Editing a minibinder against ribosomal protein uL18

The target is large ribosomal subunit protein uL18 from Methylococcus capsulatus.

Target sequence: MDKKQARLKRAAKTRHVIRAMGANRLTVHRTPRHIYAQVISPDGGTVLAAASTLESAIRETLPVTGNKDAAIAVGRRIAEKALAVGISSVAFDRSGFKYHGRVKALAEAAREAGLQF

Starting binder sequence: SEERSYGVLRVRLEIDEEGYRIVMEGVQTTSFRMSREEAIEMVRWLISNVRRFAPRSGPESIRRLEEMLRELQ

Here is the predicted structure of the unmutated complex.
Amino acid sequence: MDKKQARLKRAAKTRHVIRAMGANRLTVHRTPRHIYAQVISPDGGTVLAAASTLESAIRETLPVTGNKDAAIAVGRRIAEKALAVGISSVAFDRSGFKYHGRVKALAEAAREAGLQF
Amino acid sequence: SEERSYGVLRVRLEIDEEGYRIVMEGVQTTSFRMSREEAIEMVRWLISNVRRFAPRSGPESIRRLEEMLRELQ
């Protein structure tokens, strides 16, 4: 194997490791009254965007914060904030919740708002 | 020359006469006011996230979050 082939192989391995560890992650958490979303950097060291039904802009505009409509609002908001800082692609992490109900509503709204996952 | 985020989160807890606020500092700073019980739940969720996403780089973040959890309890 010549030096160029060895370098390309190392670059591909590094790219693979970065891809496995290197995705920004959209994580969600829900309680009976609220839903929360964060986009976290690949190394876990930075919250790049965060949204929740606790935000005054959302809490004050919705009659209930624990339903699918509130989750849709959070999904739009987290996508909006992520796109504003240059993040268009994430890995979705349900944090152990099933993909239905409020979690699904949040995710579908984030996708419709332009976040890719 | 202060610092940057380490581990998962740059998070702090503010406690005042109006209650509890968790401040998340990143590219955008976001804060949420909540009850004590909601803050405990959020901090436990953040600890779980650090353990899952940054097992090697997260010990200092976990220590800070656990200290925060103790202050809430």
């Amino acid at each position: 194997m010549d030096k160029k082939q060895a370098r390309l192989k190392r670059a591909a391995k590094t790219r693979h490791v970065i891809r496995a560890m290197g995705a920004n992650r959209l994580t969600v958490h829900r309680t009976p009254r609220h839903i929360y979303a964060q986009v976290i950097s690949p190394d876990g060291g930075t919250v790049l965007a965060a949204a929740s039904t606790l935000e005054s802009a959302i809490r004050e505009t919705l009659p209930v914060t624990g339903n699918k409509d509130a989750a849709i609002a959070v999904g739009r908001r987290i996508a909006e904030k992520a796109l504003a800082v240059g993040i268009s692609s994430v890995a979705f992490d349900r944090s152990g919740f099933k993909y239905h109900g409020r979690v699904k509503a949040l995710a579908e709204a984030a996708r419709e708002a332009g976040l890719q996952f | 020359s202060e610092e940057r985020s380490y581990g998962v989160l740059r998070v702090r807890l503010e406690i005042d006469e109006e209650g509890y606020r968790i401040v998340m500092e990143g590219v955008q700073t976001t804060s949420f006011r909540m009850s004590r019980e909601e803050a405990i739940e959020m901090v436990r969720w953040l600890i779980s996230n650090v353990r899952r996403f940054a097992p090697r780089s997260g010990p200092e973040s976990i220590r800070r979050l656990e200290e925060m959890l103790r202050e809430l309890q």

Every structure and binding effect described here is computed rather than measured.

When you put A54Q into the starting binder, predicted affinity holds. This loop position rests against target Gly44 as either alanine or glutamine, so the longer side chain finds no new partner. The starting design remains the template, meaning the best design so far, on which each trial is built.

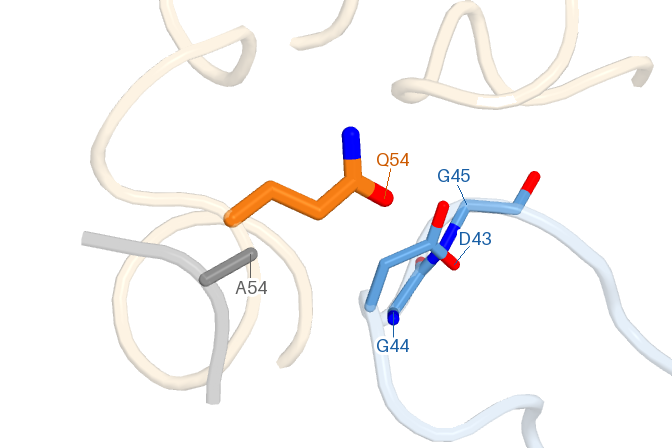
A54Q beside target Asp43, Gly44 and Gly45, with the old side chain gray, the new one orange and the target blue. Only one of the repeated predictions is pictured each time, with dashes for its possible hydrogen bonds; only those that persist from model to model count as bonds in the text.

The binder is next modified through V8T, and its computed affinity stays level. Loop residue Val8 only grazes target Gly45 and Thr46, whereas threonine makes a backbone hydrogen bond with the first and also bonds to the second. Those bonds may merely replace bonds to water. Val8 stays.

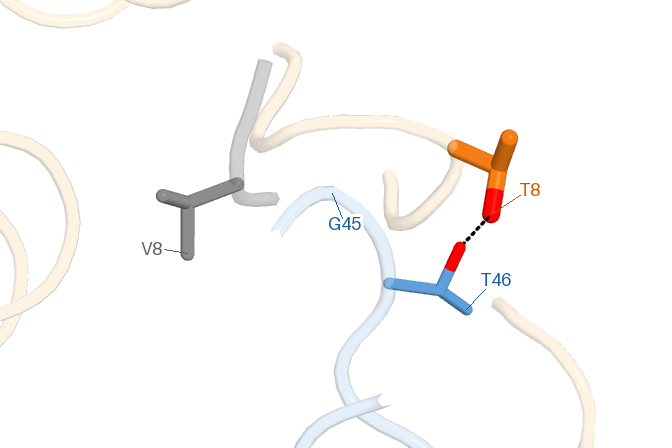
V8T near target Gly45 and Thr46, with the old binder laid onto the new pose.

For the binder carrying Q28W, modelled association is disfavored relative to the template. Gln28 lies in a loop against target Val85, and with tryptophan the binder cannot be placed reliably. The indole may be too bulky here, though no dependable contacts confirm that. The edit is dropped.

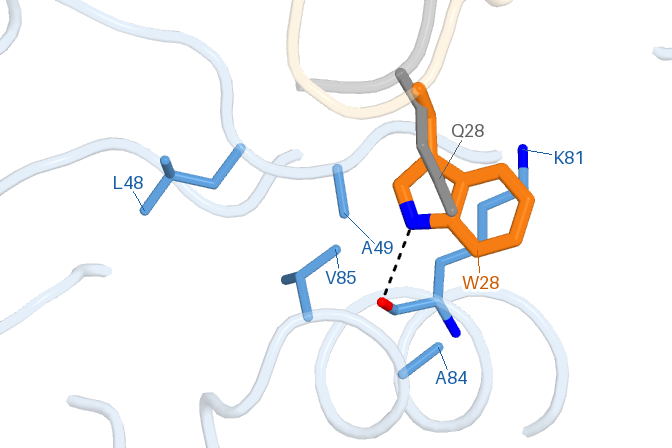
Q28W with target Leu48, Lys81, Ala84 and Val85.

The binder with F53Y is expected to bind about as avidly as the template. Phe53, on the binder's first helix, meets target Arg25, Thr27, Ile40 and Asp93. Tyrosine adds hydrogen bonds to target Asp93 and Ser95, but binder Arg52 loses its salt bridge to that aspartate and ends up near the like charges of target Arg7 and Arg15. Gains and losses plausibly cancel, and Phe53 stays.

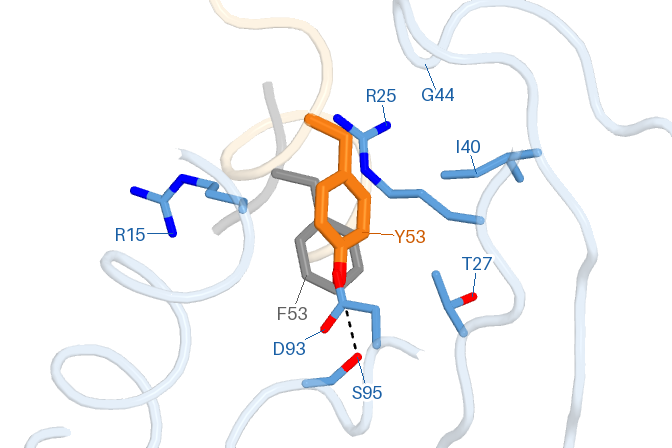
F53Y among target Arg15, Arg25, Asp93 and Ser95.

Predicted binding under V27P is improved. Valine in this loop touches target Val85, while proline reaches target Leu48 as well. Target Val47 also trades binder Leu9 for binder Met24. Proline is nonpolar and restricts the backbone, so it probably holds the loop in a shape suited to this hydrophobic patch. This becomes the template.

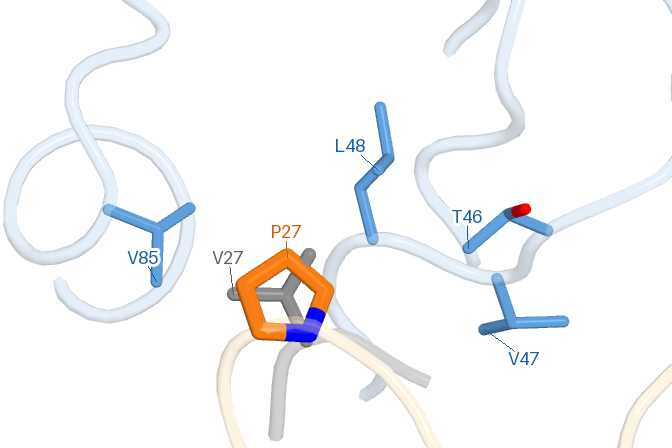
V27P beside target Val47, Leu48 and Val85.

Put F53V into the binder, and computed affinity is about unchanged. In this template Phe53 leans on target Arg25 and Ile40. Valine keeps both and adds target Gly44, suggesting that the aromatic ring is dispensable. The edit is not kept.

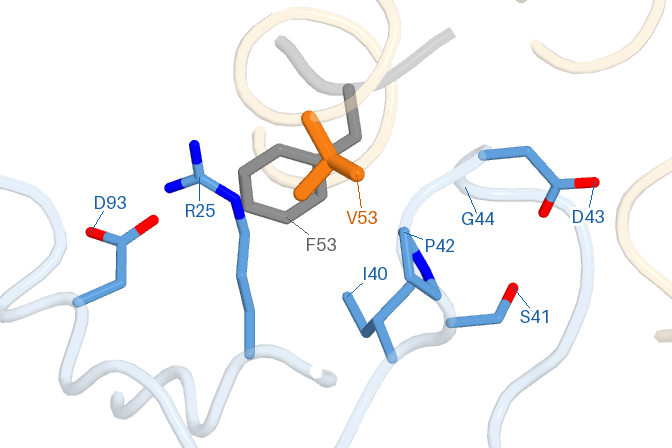
F53V near target Arg25, Ile40 and Gly44.

With P27A as the edit, predicted affinity falls. Proline's fit against target Leu48 and Val85 gives way to an uncertain binding arrangement. Alanine offers less nonpolar surface and more backbone freedom, and either could be responsible. Pro27 stays.

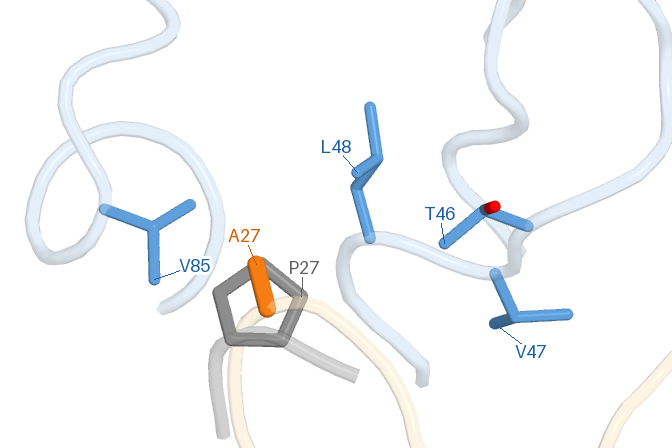
P27A beside target Val47, Leu48 and Val85.

For the binder carrying E41Q, modelled association is on par with the template. Helix residue Glu41 touches target Thr31 and hydrogen bonds to target Tyr36, while glutamine makes no lasting contact. New hydrogen bonds from binder Leu9 to target Gly45 and binder Asn49 to target Thr27 may compensate. The template is unchanged.

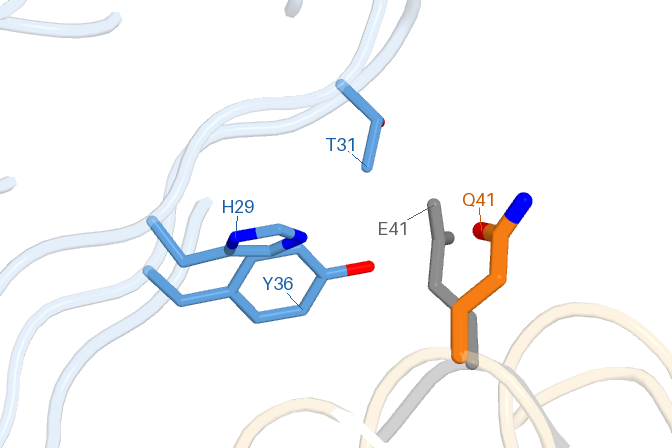
E41Q with target His29, Thr31 and Tyr36.

The binder with P27T/F32Y/R33Q is expected to bind less avidly than the template. Before the edits, Phe32 on its third strand covers target Ala50, Ala51, Ser52, Leu54 and Glu55, and binder Arg33 has a backbone hydrogen bond to target Arg59. Afterward there is no trustworthy placement. Losing Pro27 is a reasonable suspect, but the edits cannot be separated, and all are dropped.

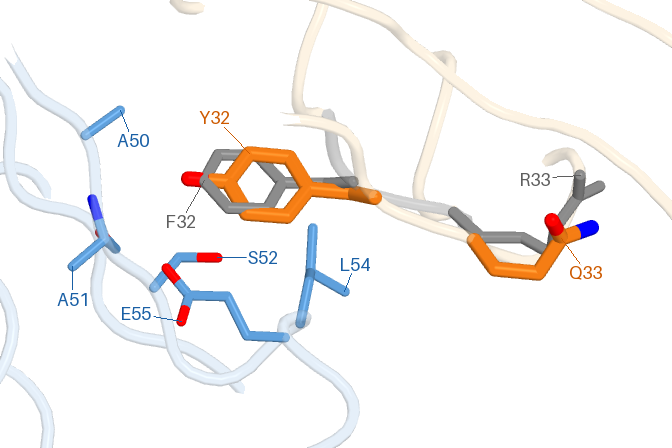
F32Y/R33Q near target Ala50, Ser52, Leu54 and Glu55.

Computed binding under E25T is preserved. Loop residue Glu25 skims target Thr46 and Val47, and threonine skims only the former. The negative charge seems unnecessary, but removing it brings no gain, so Glu25 stays.

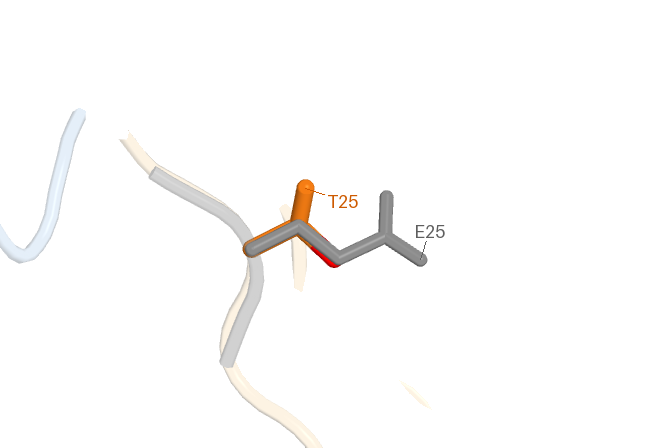
E25T, with no target residue close enough to draw.

When you put F32W into the binder, predicted affinity rises. Tryptophan keeps the contacts with target Ala50 through Ser52 and Leu54, and reaches target Tyr36 in place of Glu55. The small alanines probably leave room for a broad ring. Elsewhere, binder Arg10 gains a backbone hydrogen bond with target Gly45, while binder Asn49 loses its bond to target Gln38. Trp32 joins the template.

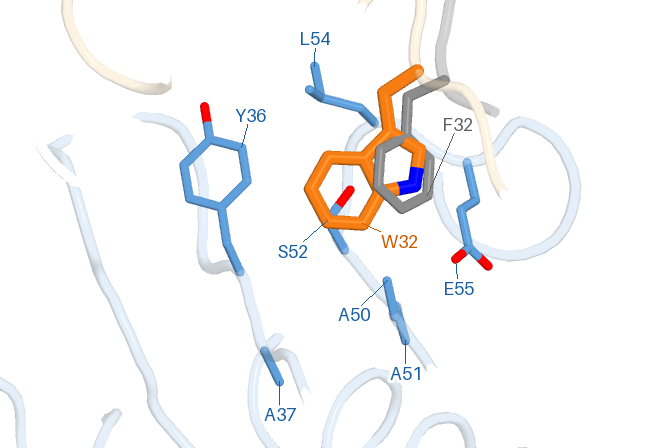
F32W against target Tyr36, Ala50, Ser52 and Leu54.

The binder is then modified through L9R/F53L/R56F, and its modelled affinity falls. Loop residue Arg9 takes over the backbone bond to target Gly45 from binder Arg10. Binder Leu53 keeps target Arg25 and Ile40 but loses Thr27 and Asp93. Binder position 56, in a loop, has no stable partner before or after, so phenylalanine may just leave a greasy ring exposed. No single edit can be blamed, and none is kept.

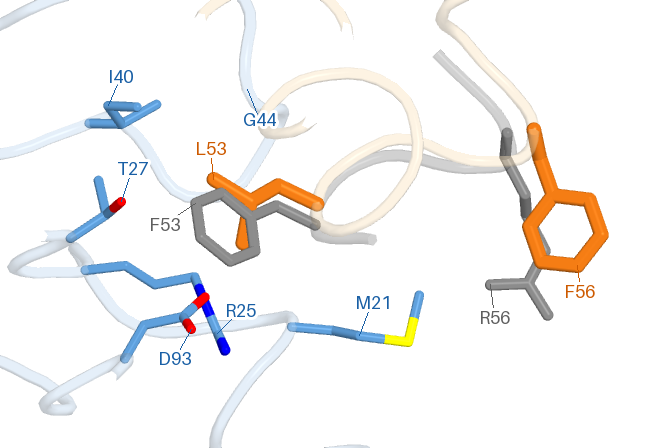
F53L/R56F with target Met21, Arg25, Ile40 and Asp93.

For the binder carrying P27L, predicted association is disfavored. Leucine still touches target Leu48 and Val85, but binder Arg10, Met24 and Trp32 lose their respective contacts with target Gly45, Val47 and Tyr36, while other contacts form. Covering the patch appears insufficient without proline's backbone shape. Pro27 is retained.

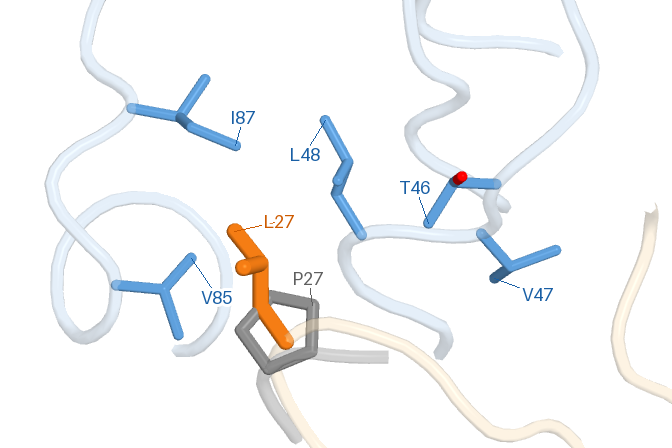
P27L beside target Leu48, Val85 and Ile87.

The binder with E38D/W45F/A54Q is expected to bind more avidly than the template. On its first helix, Trp45 spreads across target Thr27 through His29 and Tyr36 through Gln38 and bonds to Ser95, whereas the smaller Phe45 sits on target Val28, His29 and Ser95. Binder Met24 and Met34 now reach target Gln38 and Tyr36 respectively, perhaps using the freed space, and binder Trp32 hydrogen bonds to target Ser52. Binder Asp38 remains peripheral, and binder Gln54 settles against target Gly44. A54Q alone was neutral earlier, but credit here belongs to the set, which is carried forward.

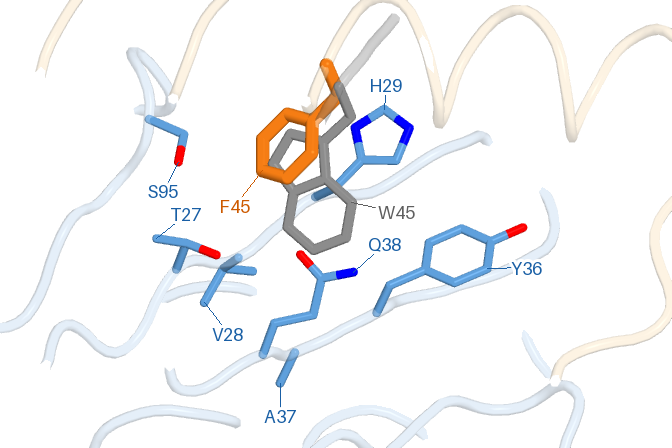
W45F among target Val28, His29, Tyr36, Gln38 and Ser95.

Predicted binding under P27L, tried on this new template, is greatly impaired. Leucine again keeps target Leu48 and Val85, yet binder Arg10, Met24 and Trp32 lose their links to target Gly45, Gln38 and Ser52 respectively. The repeat supports the idea that proline positions the neighboring strands, and it stays.

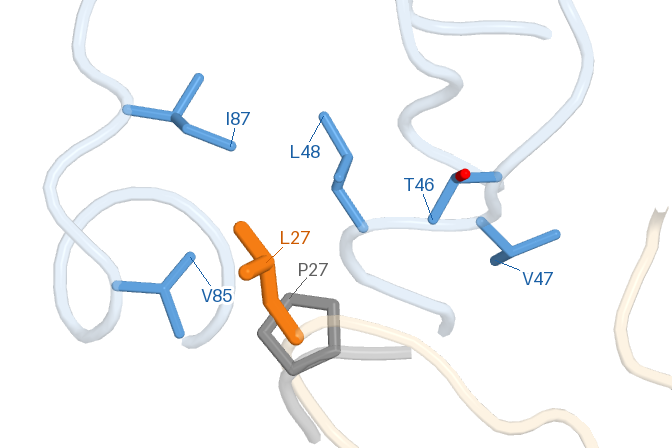
P27L with target Val47, Leu48, Val85 and Ile87.

Put V11T into the binder, and computed affinity drops. Val11, on the first strand, brushes target Val47, and threonine has no persistent contact. So small a contact hardly explains the result, though a hydroxyl might be unwelcome in the binder's own packing. Val11 stays.

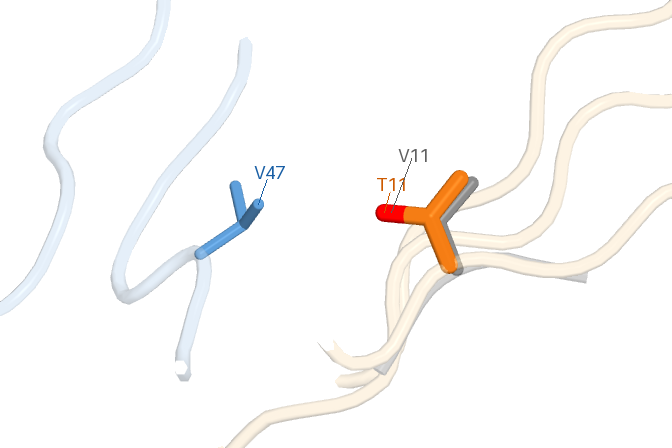
V11T near target Val47.

With E25F as the edit, predicted affinity falls sharply. Phenylalanine only skims target Val47, while binder Arg10, Met24 and Trp32 lose the same links as in the second P27L trial. Since threonine was tolerated on an earlier template, a bulky ring disturbing the loop is a likelier cause than the lost charge. The edit is discarded.

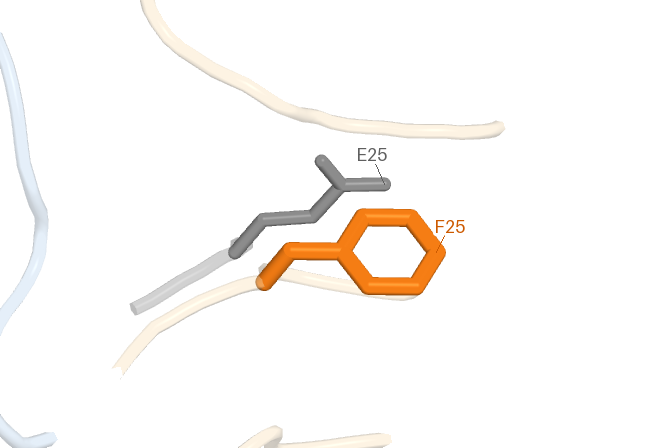
E25F, with no target residue within drawing range.

For the binder carrying Y6K, modelled association is favored over the template. Loop residue Tyr6 has no regular partner, whereas lysine comes just within reach of target Asp43. Attraction between opposite charges is plausible, although no salt bridge appears and the contact is too faint to settle it. Lys6 enters the template.

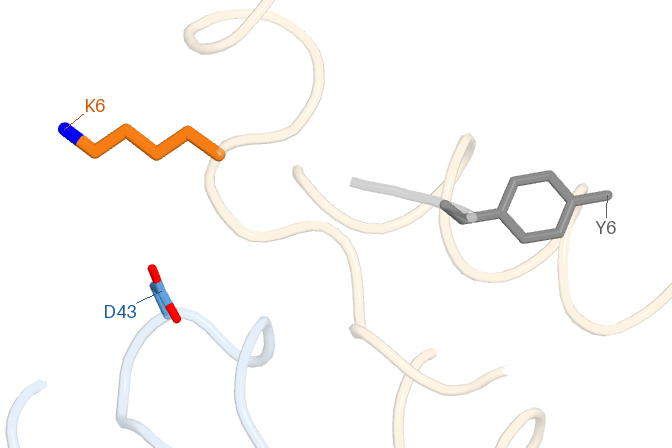
Y6K near target Asp43, with the old binder laid onto the new pose.

The binder with F53K is expected to bind about as avidly as the template. Lysine stays against target Arg25 but leaves target Asp93, while binder Asn49 gains hydrogen bonds to both, possibly making up the difference. The edit is not adopted.

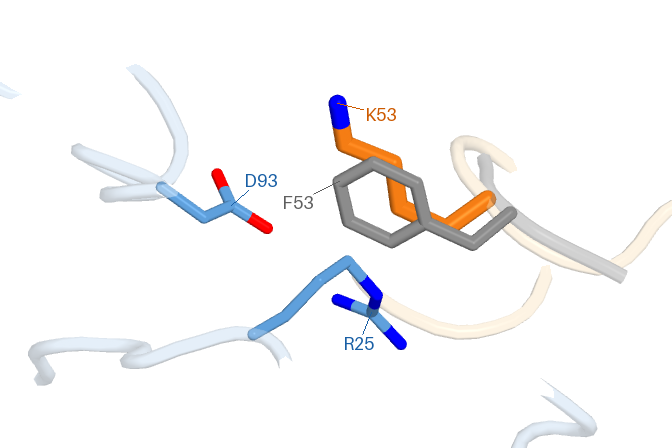
F53K beside target Arg25 and Asp93.

The best design overall carries Y6K/V27P/F32W/E38D/W45F/A54Q. It is predicted to bind far better than the start, with a confidently modelled interface.

Its sequence: SEERSKGVLRVRLEIDEEGYRIVMEGPQTTSWRMSREDAIEMVRFLISNVRRFQPRSGPESIRRLEEMLRELQ

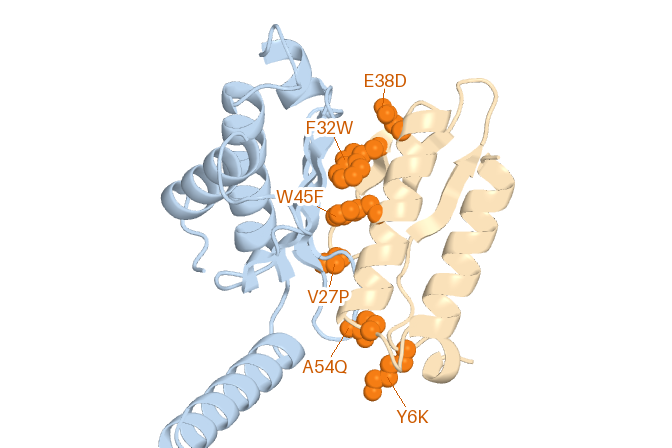
The final complex, with the target pale blue, the binder pale orange and side chains that differ from the start as orange spheres.

The predictions favor proline at binder position 27 against target Leu48 and Val85, with Gln28 beside it. They favor tryptophan at binder position 32, covering target Tyr36, Ala50 through Ser52 and Leu54, and hydrogen bonding to Ser52 and Glu55. Flexible nonpolar side chains fill in around it: binder Met24 on target Gln38, Val47 and Ala50, and binder Met34 and Met42 on target Tyr36. Binder Phe45 lies on target Val28, His29 and Ser95, though it was tested only alongside Asp38 and Gln54.

Around that core, the favored design matches charges, with salt bridges from binder Asp38 to target Arg33 and binder Arg52 to target Asp93, plus a lysine at binder position 6. Binder Arg10 and Gln54 hydrogen bond to the target backbone at Gly45 and Pro42. Binder position 53 tolerates tyrosine, valine or lysine without gain. The predictions argue against replacing the binder's Pro27, putting large aromatics at its loop positions 25 or 28, or swapping its Val11 for threonine. An extra hydrogen bond does not by itself ensure higher predicted affinity.